Editing a minibinder against a Pseudomonas RNase A-like domain

The starting design was an 82-residue helical minibinder directed at an RNase A-like domain-containing protein from Pseudomonas, possibly just one domain of it. All structures and binding changes described here came from computation, not from experiment.

Target sequence: MIEKHIGRTDAQLAQRLDAEPHIPAASTFPDRSTAELSAARALAANERRIEKFLAGKKEKTTIRHTFTQPVGTSLLNGRTDYLPASKVLLVLKKDQQKPMGYFLLTGFPEV

Starting design: QESYFERFKREVSEEFRKILKDYAKGKPDALEFYELLRFIRRLGKKSRRFREELKRILRELEREHPEEAEFFRFLLRYLDEQ

Backbone model:
């Protein structure tokens, strides 16, 4: 679920890095509309990869997509400046009970 | 009297306008959004008339709703790439 990456404030991003000092960044989409649209666009851009994933043996896969405009904000570990993030990363997990055979396990913007 | 196909197309066009506006506002989740994209592409490949009608609807929505114009331009581009 990508909910933990939606609408986070700058303070919340910093707090996450304080609590998890070994992760490379904390990031957020500005709102649910941006998150869902960005994820849908990333899925549409990766259809052949998704088809291969569904036909293969892996239970999870990662897809990425780069947009021409920022889709979120990222704070890199060790930094104090908040950067625009124009990439999205999605993790897909197989689930035969879903209409498409998978669901989005997580997703977040990347620089 | 208009044909069954023409009546059906017109009725679907009105329903698609409502659905597209709702999707532009981000009410559905990403998979529902993606299912709409796949549905639109499949219909566009089956019928040149339907693809052109959907593009006409998207251009009208883009003009009428400038706040969501990027979404409608994305759908137009998506249809052309397929």
């Amino acid at each position: 679920m990508i909910e933990k990456h939606i609408g986070r404030t700058d303070a919340q991003l910093a707090q996450r890095l304080d609590a998890e000092p070994h992760i490379p960044a904390a990031s957020t989409f500005p709102d649910r509309s941006t998150a869902e649209l960005s994820a849908a666009r990333a899925l549409a851009a990766n259809e052949r990869r998704i088809e291969k994933f569904l036909a293969g043996k892996k239970e999870k896969t990662t897809i990425r997509h780069t947009f021409t405009q920022p889709v979120g904000t990222s704070l890199l570990n060790g930094r104090t400046d908040y950067l625009p993030a124009s990439k999205v990363l999605l993790v897909l997990k197989k689930d035969q009970q879903k209409p498409m055979g998978y669901f989005l396990l997580t997703g977040f913007p990347e620089v | 009297q208009e044909s069954y196909f023409e009546r059906f197309k017109r009725e679907v066009s009105e329903e698609f306008r409502k659905i597209l506006k709702d999707y532009a506002k981000g009410k559905p989740d990403a998979l529902e959004f993606y299912e709409l994209l796949r549905f639109i592409r499949r219909l566009g490949k089956k019928s040149r008339r339907f693809r052109e009608e959907l593009k006409r609807i998207l251009r009208e929505l883009e003009r009428e709703h400038p706040e969501e114009a990027e979404f409608f331009r994305f759908l137009l581009r998506y249809l052309d790439e397929q």

The binder lay against a helical stretch of the target running from Ser33 to Glu47. On binder helix 2, Ala30 made a backbone hydrogen bond to target Glu36, Phe33 packed beside it, and Tyr34 and Arg41 reached target Glu47. Binder Leu31 rested on the neighboring loop and strand, at target Met100, Tyr102 and Phe103. Binder helix 4 covered target Leu37, Arg41 and Ala44. Both chains had a Leu37 and an Arg41, so the chain names matter.

Each design below was made by editing the best one so far, called the reference, and was compared with it. Edits always refer to binder residues.

1. The edits were Arg41 to Gln, Leu61 to Lys and Tyr78 to Phe. Binder Arg41 had formed a salt bridge with target Glu47, Tyr78 had packed on target Ala44, and Leu61, in helix 3, had no steady contact. In simulations of the complex, this design was predicted to bind less favorably than the reference, which stayed in place. No reliable pose emerged. Removing the charge facing target Glu47 may have hurt, but so might putting lysine where leucine could have supported the fold.

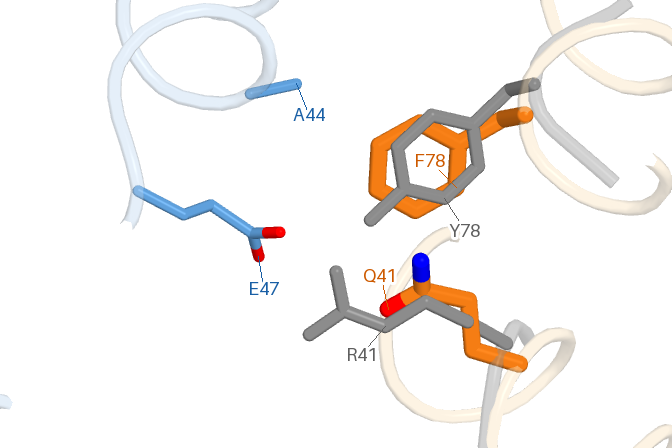
Tyr78 to Phe and Arg41 to Gln are overlaid on the reference pose near target Ala44 and Glu47, with old side chains gray, new ones orange and target residues blue. Dashes in these pictures mark polar contacts in a single prediction; the description keeps to bonds found in a majority of the models.

2. Consider Lys25 to Gln with Ala30 to Gly. The backbone of Lys25, in helix 1, had hydrogen-bonded to target Ser33, while Ala30 had nestled against target Glu36, Ala39 and Ala40. The pair was predicted to worsen binding and was dropped. The model could not place the binder with confidence. Glycine removes a packing methyl group and tends to loosen helices, a plausible cause that could not be separated from the other edit.

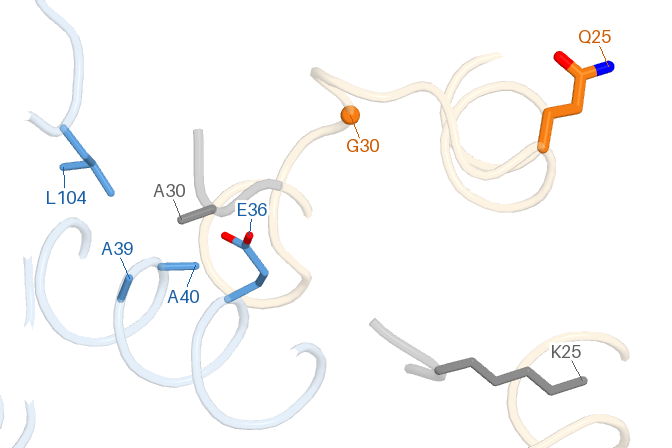
Ala30 to Gly and Lys25 to Gln are overlaid on the reference pose near target Glu36, Ala39 and Ala40.

3. Next came Ala24 to Leu, Asp29 to Thr and Glu35 to Ile. Ala24 had no lasting target contact, the loop residue Asp29 had grazed target Glu36, and Glu35 had packed on target Met100. With these introduced, the computed verdict for binding was impairment, and the reference stood. The pose became uncertain. Aspartate often caps the beginning of a helix, so its replacement may have unsettled helix 2, though the contacts did not identify a cause.

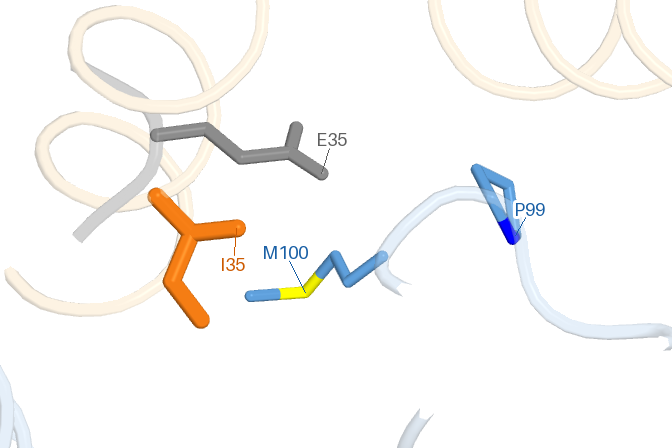
Glu35 to Ile is shown beside target Pro99 and Met100.

4. This design combined Arg7 to Glu, Glu14 to Arg, Glu67 to Gly and Phe71 to Leu. Only Phe71, in helix 4, had a steady contact, packing on target Leu37. As I read the prediction, the set was a large gain for binding, and it became the reference. Leu71 only brushed target Leu37, and the other new residues made no steady contact. Binder Phe33 left target Ala40, and binder Arg77 no longer sat near the like-charged target Arg41. Relief of that repulsion may have helped, but no single edit could take the credit.

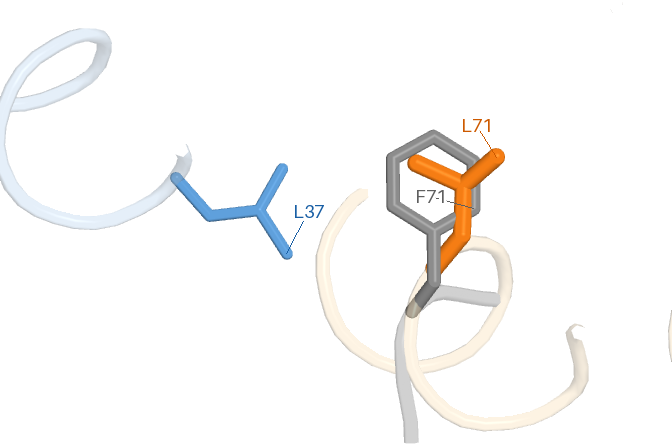
Phe71 to Leu is shown beside target Leu37, with the old binder overlaid on the new pose.

5. Leu37 to Ile and Arg38 to His altered the middle of helix 2. Binder Leu37 had packed on target Ala40, and Arg38 had lightly touched target Glu47 and Met100. The simulated design was predicted to bind far less favorably than the reference and was discarded. It had no dependable pose. Isoleucine branches close to the backbone and may have fitted poorly, while histidine lacks arginine's reach and reliable positive charge.

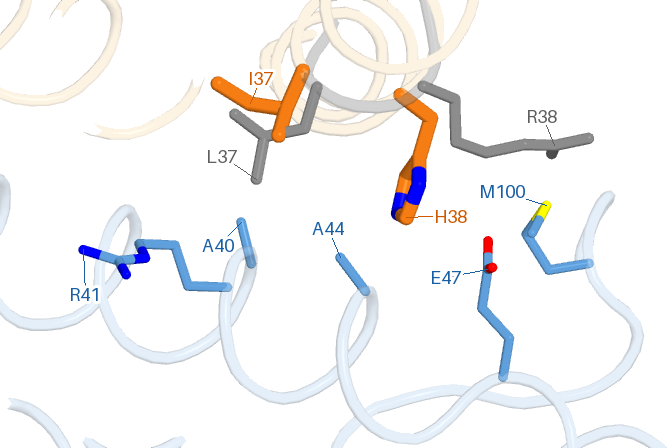
Arg38 to His and Leu37 to Ile are overlaid on the reference pose near target Ala40, Glu47 and Met100.

6. Take Leu31 to Thr, Arg38 to Tyr and Phe74 to Leu. Leu31 had by now lain on target Tyr102 and Leu104, Arg38 had skimmed target Glu47 and Met100, and Phe74 had covered target Leu37 and Arg41. Together the edits greatly worsened predicted binding, leaving the reference unchanged. No convincing arrangement was found. Shortening side chains on both helices while removing a charge near target Glu47 may have weakened several footholds at once.

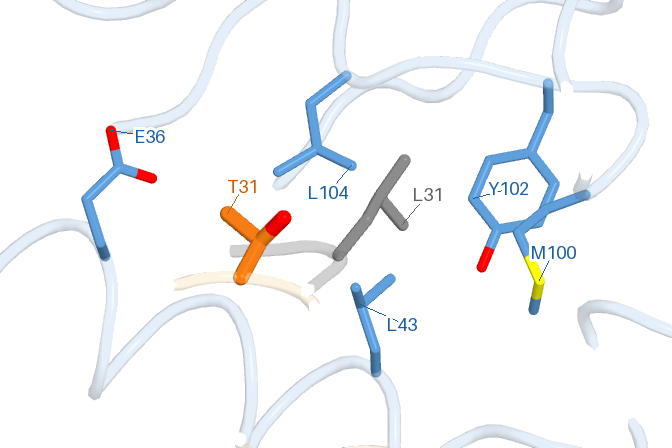
Leu31 to Thr is overlaid on the reference pose near target Met100, Tyr102 and Leu104.

7. The edits were Lys27 to Arg and Ala30 to Ser. Lys27 sat in a loop without steady contact, and Ala30 had held its backbone hydrogen bond while packing on target Glu36 and Ala39. Once they were introduced, the forecast for binding was severe impairment, so neither was kept. The binder's placement was unresolved. Since lysine to arginine is conservative, suspicion fell on serine, whose hydroxyl may be unwelcome in a close, largely nonpolar spot.

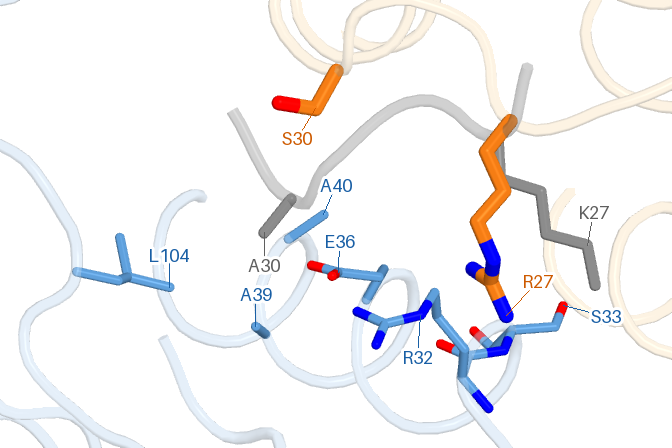
Ala30 to Ser and Lys27 to Arg are overlaid on the reference pose near target Glu36, Ala39 and Ala40.

8. This design carried Arg17 to Asp, Leu31 to Glu and Arg41 to Lys. Arg17 had no regular target partner, Leu31 had packed on target Tyr102 and Leu104, and binder Arg41 had paired with target Glu47. To my eye, the modelled result was a gain for binding, and it became the reference. Glu31 packed on target Met100, neither Asp17 nor Lys41 made steady contact, and binder Tyr78 left target Ala44. Glutamate can pack with its methylene groups while leaving its charge in water, but the contacts did not explain the gain.

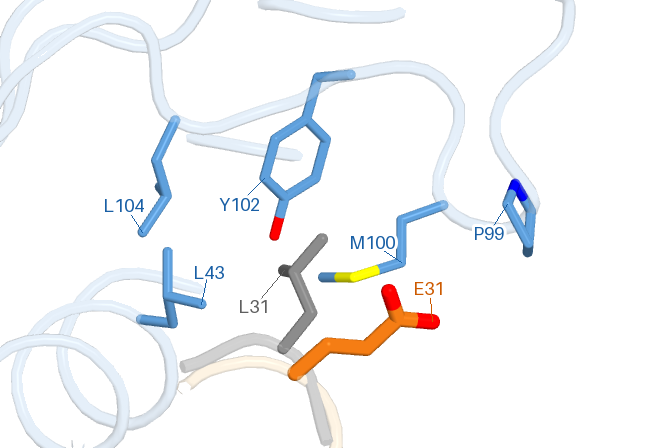
Leu31 to Glu is shown among target Met100, Tyr102 and Leu104.

9. Ala30 to Gly, Phe33 to Thr, Leu37 to Phe and Arg77 to Phe came together. On helix 2, the old residues had lined the target's Glu36 to Arg41 stretch, while Arg77 had just reached target Gln69. In simulations, the design was predicted to bind less favorably than the reference and was set aside. It adopted a different pose: Gly30 and Thr33 had no steady contacts, Phe37 met target Pro84, and Phe77 met target Gly7, Thr28 and Pro30. Trimming the original anchors while adding aromatic surface probably encouraged the move.

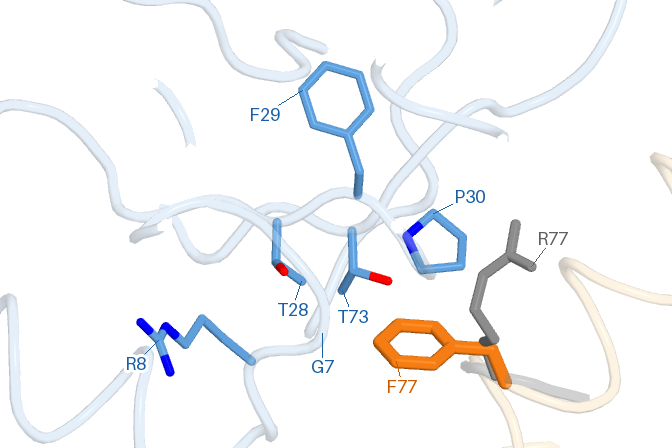
Arg77 to Phe is shown near target Gly7, Thr28 and Pro30, with the old binder overlaid on the new pose.

10. Consider Leu20 to Gln with Phe33 to Ile. Leu20, in helix 1, had no steady contact, and Phe33 had packed on target Glu36 and Leu37. The pair improved predicted binding and was carried forward as the reference. Ile33 kept those partners and added target Ala40, while Gln20 stayed out of the interface. Binder Glu31 gained target Leu104, Arg38 formed a salt bridge with target Glu47, and Tyr78 regained target Ala44, although binder Leu37 left target Arg41. The compact isoleucine may have let the helices seat better, but it was not tested alone.

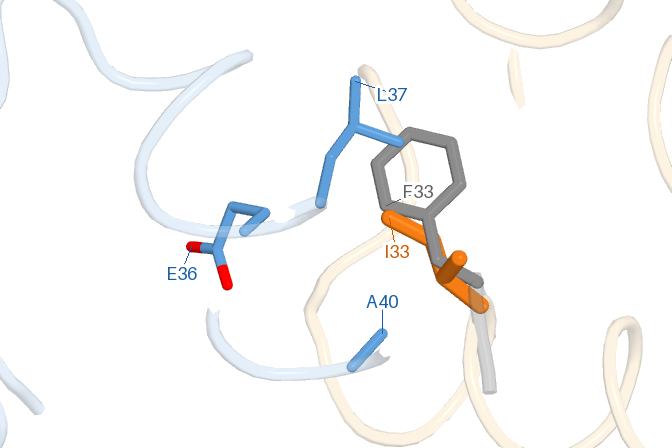
Phe33 to Ile is shown against target Glu36, Leu37 and Ala40.

11. The edits were Tyr34 to Gly and Arg48 to Pro. Tyr34 had spanned target Ala40, Leu43, Ala44 and Glu47, hydrogen-bonding to the last, whereas Arg48, in helix 3, had no steady partner. With both introduced, the computed verdict was impaired binding, and the reference remained. Gly34 scarcely reached target Ala40 and Ala44, and Pro48 made no steady contact. Binder Glu31 and Leu37 picked up packing, but Ile33 and Tyr78 lost some. The missing ring and hydroxyl were the likely cost, though proline may also have strained its helix.

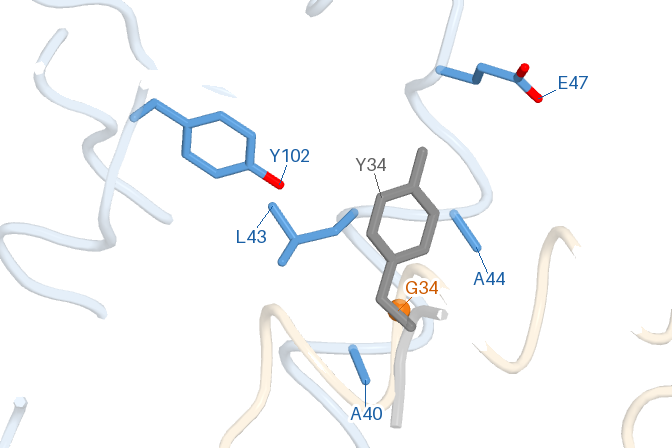
Tyr34 to Gly is shown near target Ala40, Leu43, Ala44 and Glu47.

12. Next were Lys18 to Ala, Arg38 to Met and Phe74 to Val. Lys18 had no consistent contact, Arg38 had paired with target Glu47, and Phe74 had packed on target Leu37 and Arg41. I read the prediction as a loss for binding, and the edits were dropped. Met38 packed on target Ala44 and Glu47 but could not form a salt bridge, Val74 kept the same partners, and Ala18 gained none. Binder Glu70 lost a hydrogen bond to target Ser33, and binder Arg77 again approached target Arg41. Poorer charge matching may have contributed.

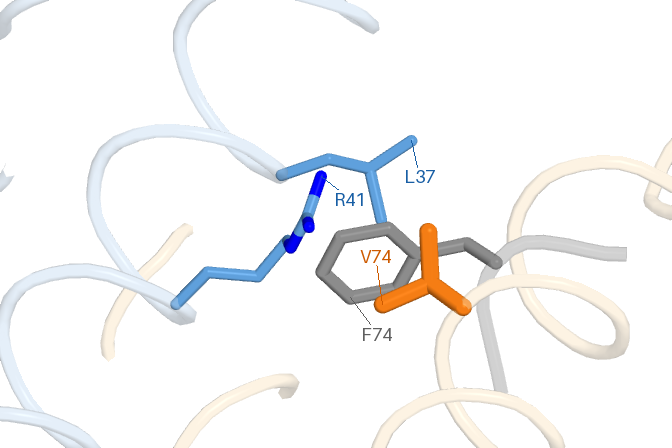
Phe74 to Val is shown beside target Leu37 and Arg41.

13. This design joined Glu31 to Ile, Ile33 to Leu, Leu71 to Ile and Phe74 to Ile. Glu31 had rested on target Met100 and Leu104, Ile33 on target Glu36, Leu37 and Ala40, and Phe74 on target Leu37 and Arg41, while Leu71 had grazed target Leu37. The simulated design was expected to bind far less favorably and did not replace the reference. Ile31 traded target Leu104 for Tyr102, Leu33 lost target Ala40, and Ile71 had no steady contact. Binder Ile74 and Tyr78 both lost target Arg41, though binder Leu37 gained it. Shape apparently mattered more than hydrophobicity alone.

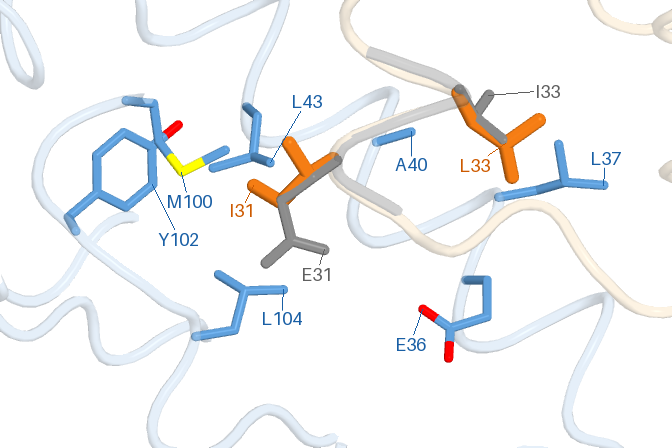
Glu31 to Ile and Ile33 to Leu are shown near target Glu36, Leu37, Ala40, Met100, Tyr102 and Leu104.

14. Take Glu31 to Ala, Leu37 to Ala and Phe74 to Leu. The old residues had packed, respectively, on target Met100 and Leu104, on target Ala40, and on target Leu37 and Arg41. The combination was expected to worsen binding sharply and was not retained. No trustworthy pose remained. Every edit shrank a contacting side chain, probably leaving too little surface to hold the binder in place.

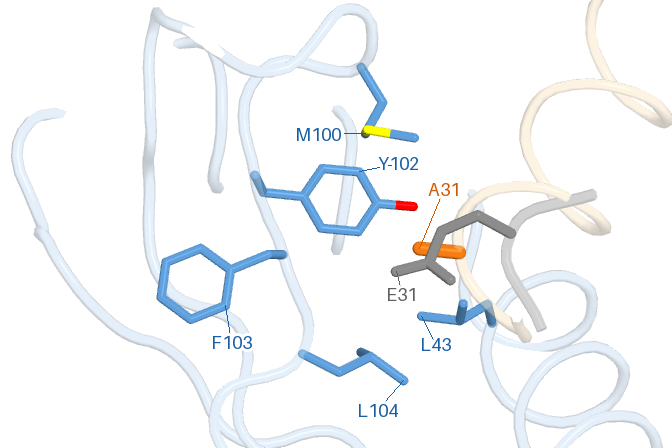
Glu31 to Ala is shown near target Met100, Tyr102 and Leu104.

15. The edits were Ala30 to Ile, Leu37 to Phe and Glu70 to Asp. Ala30 had fitted against target Glu36, Ala39 and Ala40, and binder Leu37 against target Ala40. Glu70 had hydrogen-bonded to target Ser33 and packed on target Leu37. With these in place, the predicted verdict was a large impairment of binding, and the reference held. Ile30 kept the packing but not the backbone hydrogen bond, Phe37 added target Arg41, and Asp70 only brushed its partners. Binder Glu31 lost target Leu104 and Phe74 lost target Arg41, despite new peripheral contacts. Added bulk may have displaced helix 2, while aspartate seemed too short.

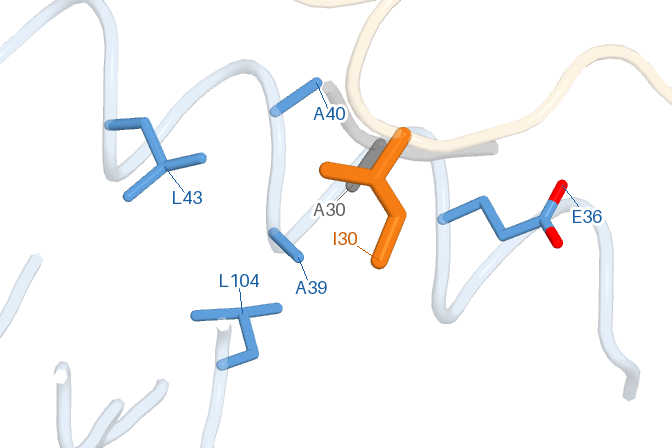
Ala30 to Ile is shown against target Glu36, Ala39 and Ala40.

16. Asp29 to Gln, Ala30 to Leu, Leu37 to Arg and Gln82 to Tyr were combined. Asp29 and the terminal Gln82 had lightly touched target Glu36 and Arg41, respectively. Ala30 had sat against target Glu36, Ala39 and Ala40, and binder Leu37 on target Ala40. As I saw the modelled result, this was a heavy loss for binding, and the reference stayed. The pose could not be pinned down. Leucine may have crowded position 30, and the new arginine would have put positive charge near target Arg41.

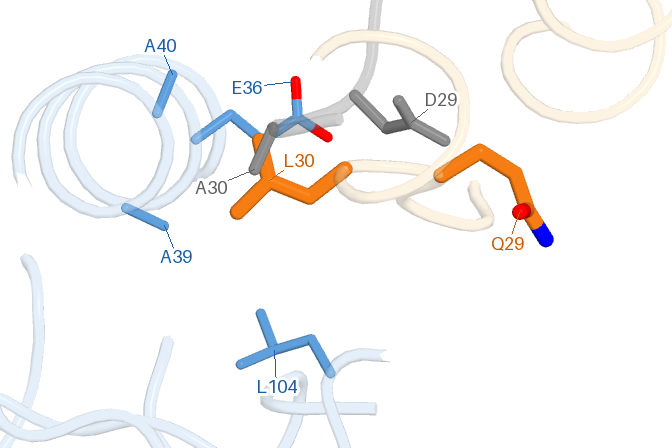
Ala30 to Leu and Asp29 to Gln are overlaid on the reference pose near target Glu36, Ala39 and Ala40.

The best overall was design 10, which accumulated the edits of designs 4, 8 and 10. Its modelled interface was confident, and it was predicted to bind far better than the start.

Final design: QESYFEEFKREVSREFDKIQKDYAKGKPDAEEIYELLRFIKRLGKKSRRFREELKRILRELEREHPGEAELFRFLLRYLDEQ

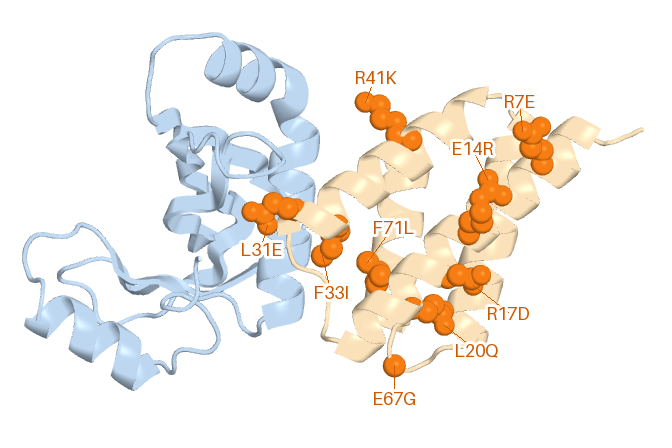
The whole final complex is shown with the target pale blue, the binder pale orange and side chains that differ from the start as orange spheres.

The predictions favored a close fit of binder helix 2 along the target's Glu36 to Glu47 stretch. This called for a small alanine at position 30 with its backbone bonded to target Glu36, isoleucine at 33 and leucine at 37 over target Ala40, and tyrosine at 34 supplying both a broad ring and a hydrogen bond to target Glu47. Glutamate at 31 reached target Met100 and Leu104, so that position did not require a hydrophobic residue.

The predictions also favored complementary charges. In the final model, binder Arg38 and Lys41 both paired with target Glu47, and binder Glu81 with target Arg41. On helix 4, Glu70 reached target Ser33, while the rings of Phe74 and Tyr78 covered target Leu37, Arg41 and Ala44.

The computed results argued against shrinking or enlarging Ala30, replacing binder Leu37, removing the rings at 34 and 74, and giving up the positive charges facing target Glu47. Because every design carried several edits, these preferences remain inferences from combinations.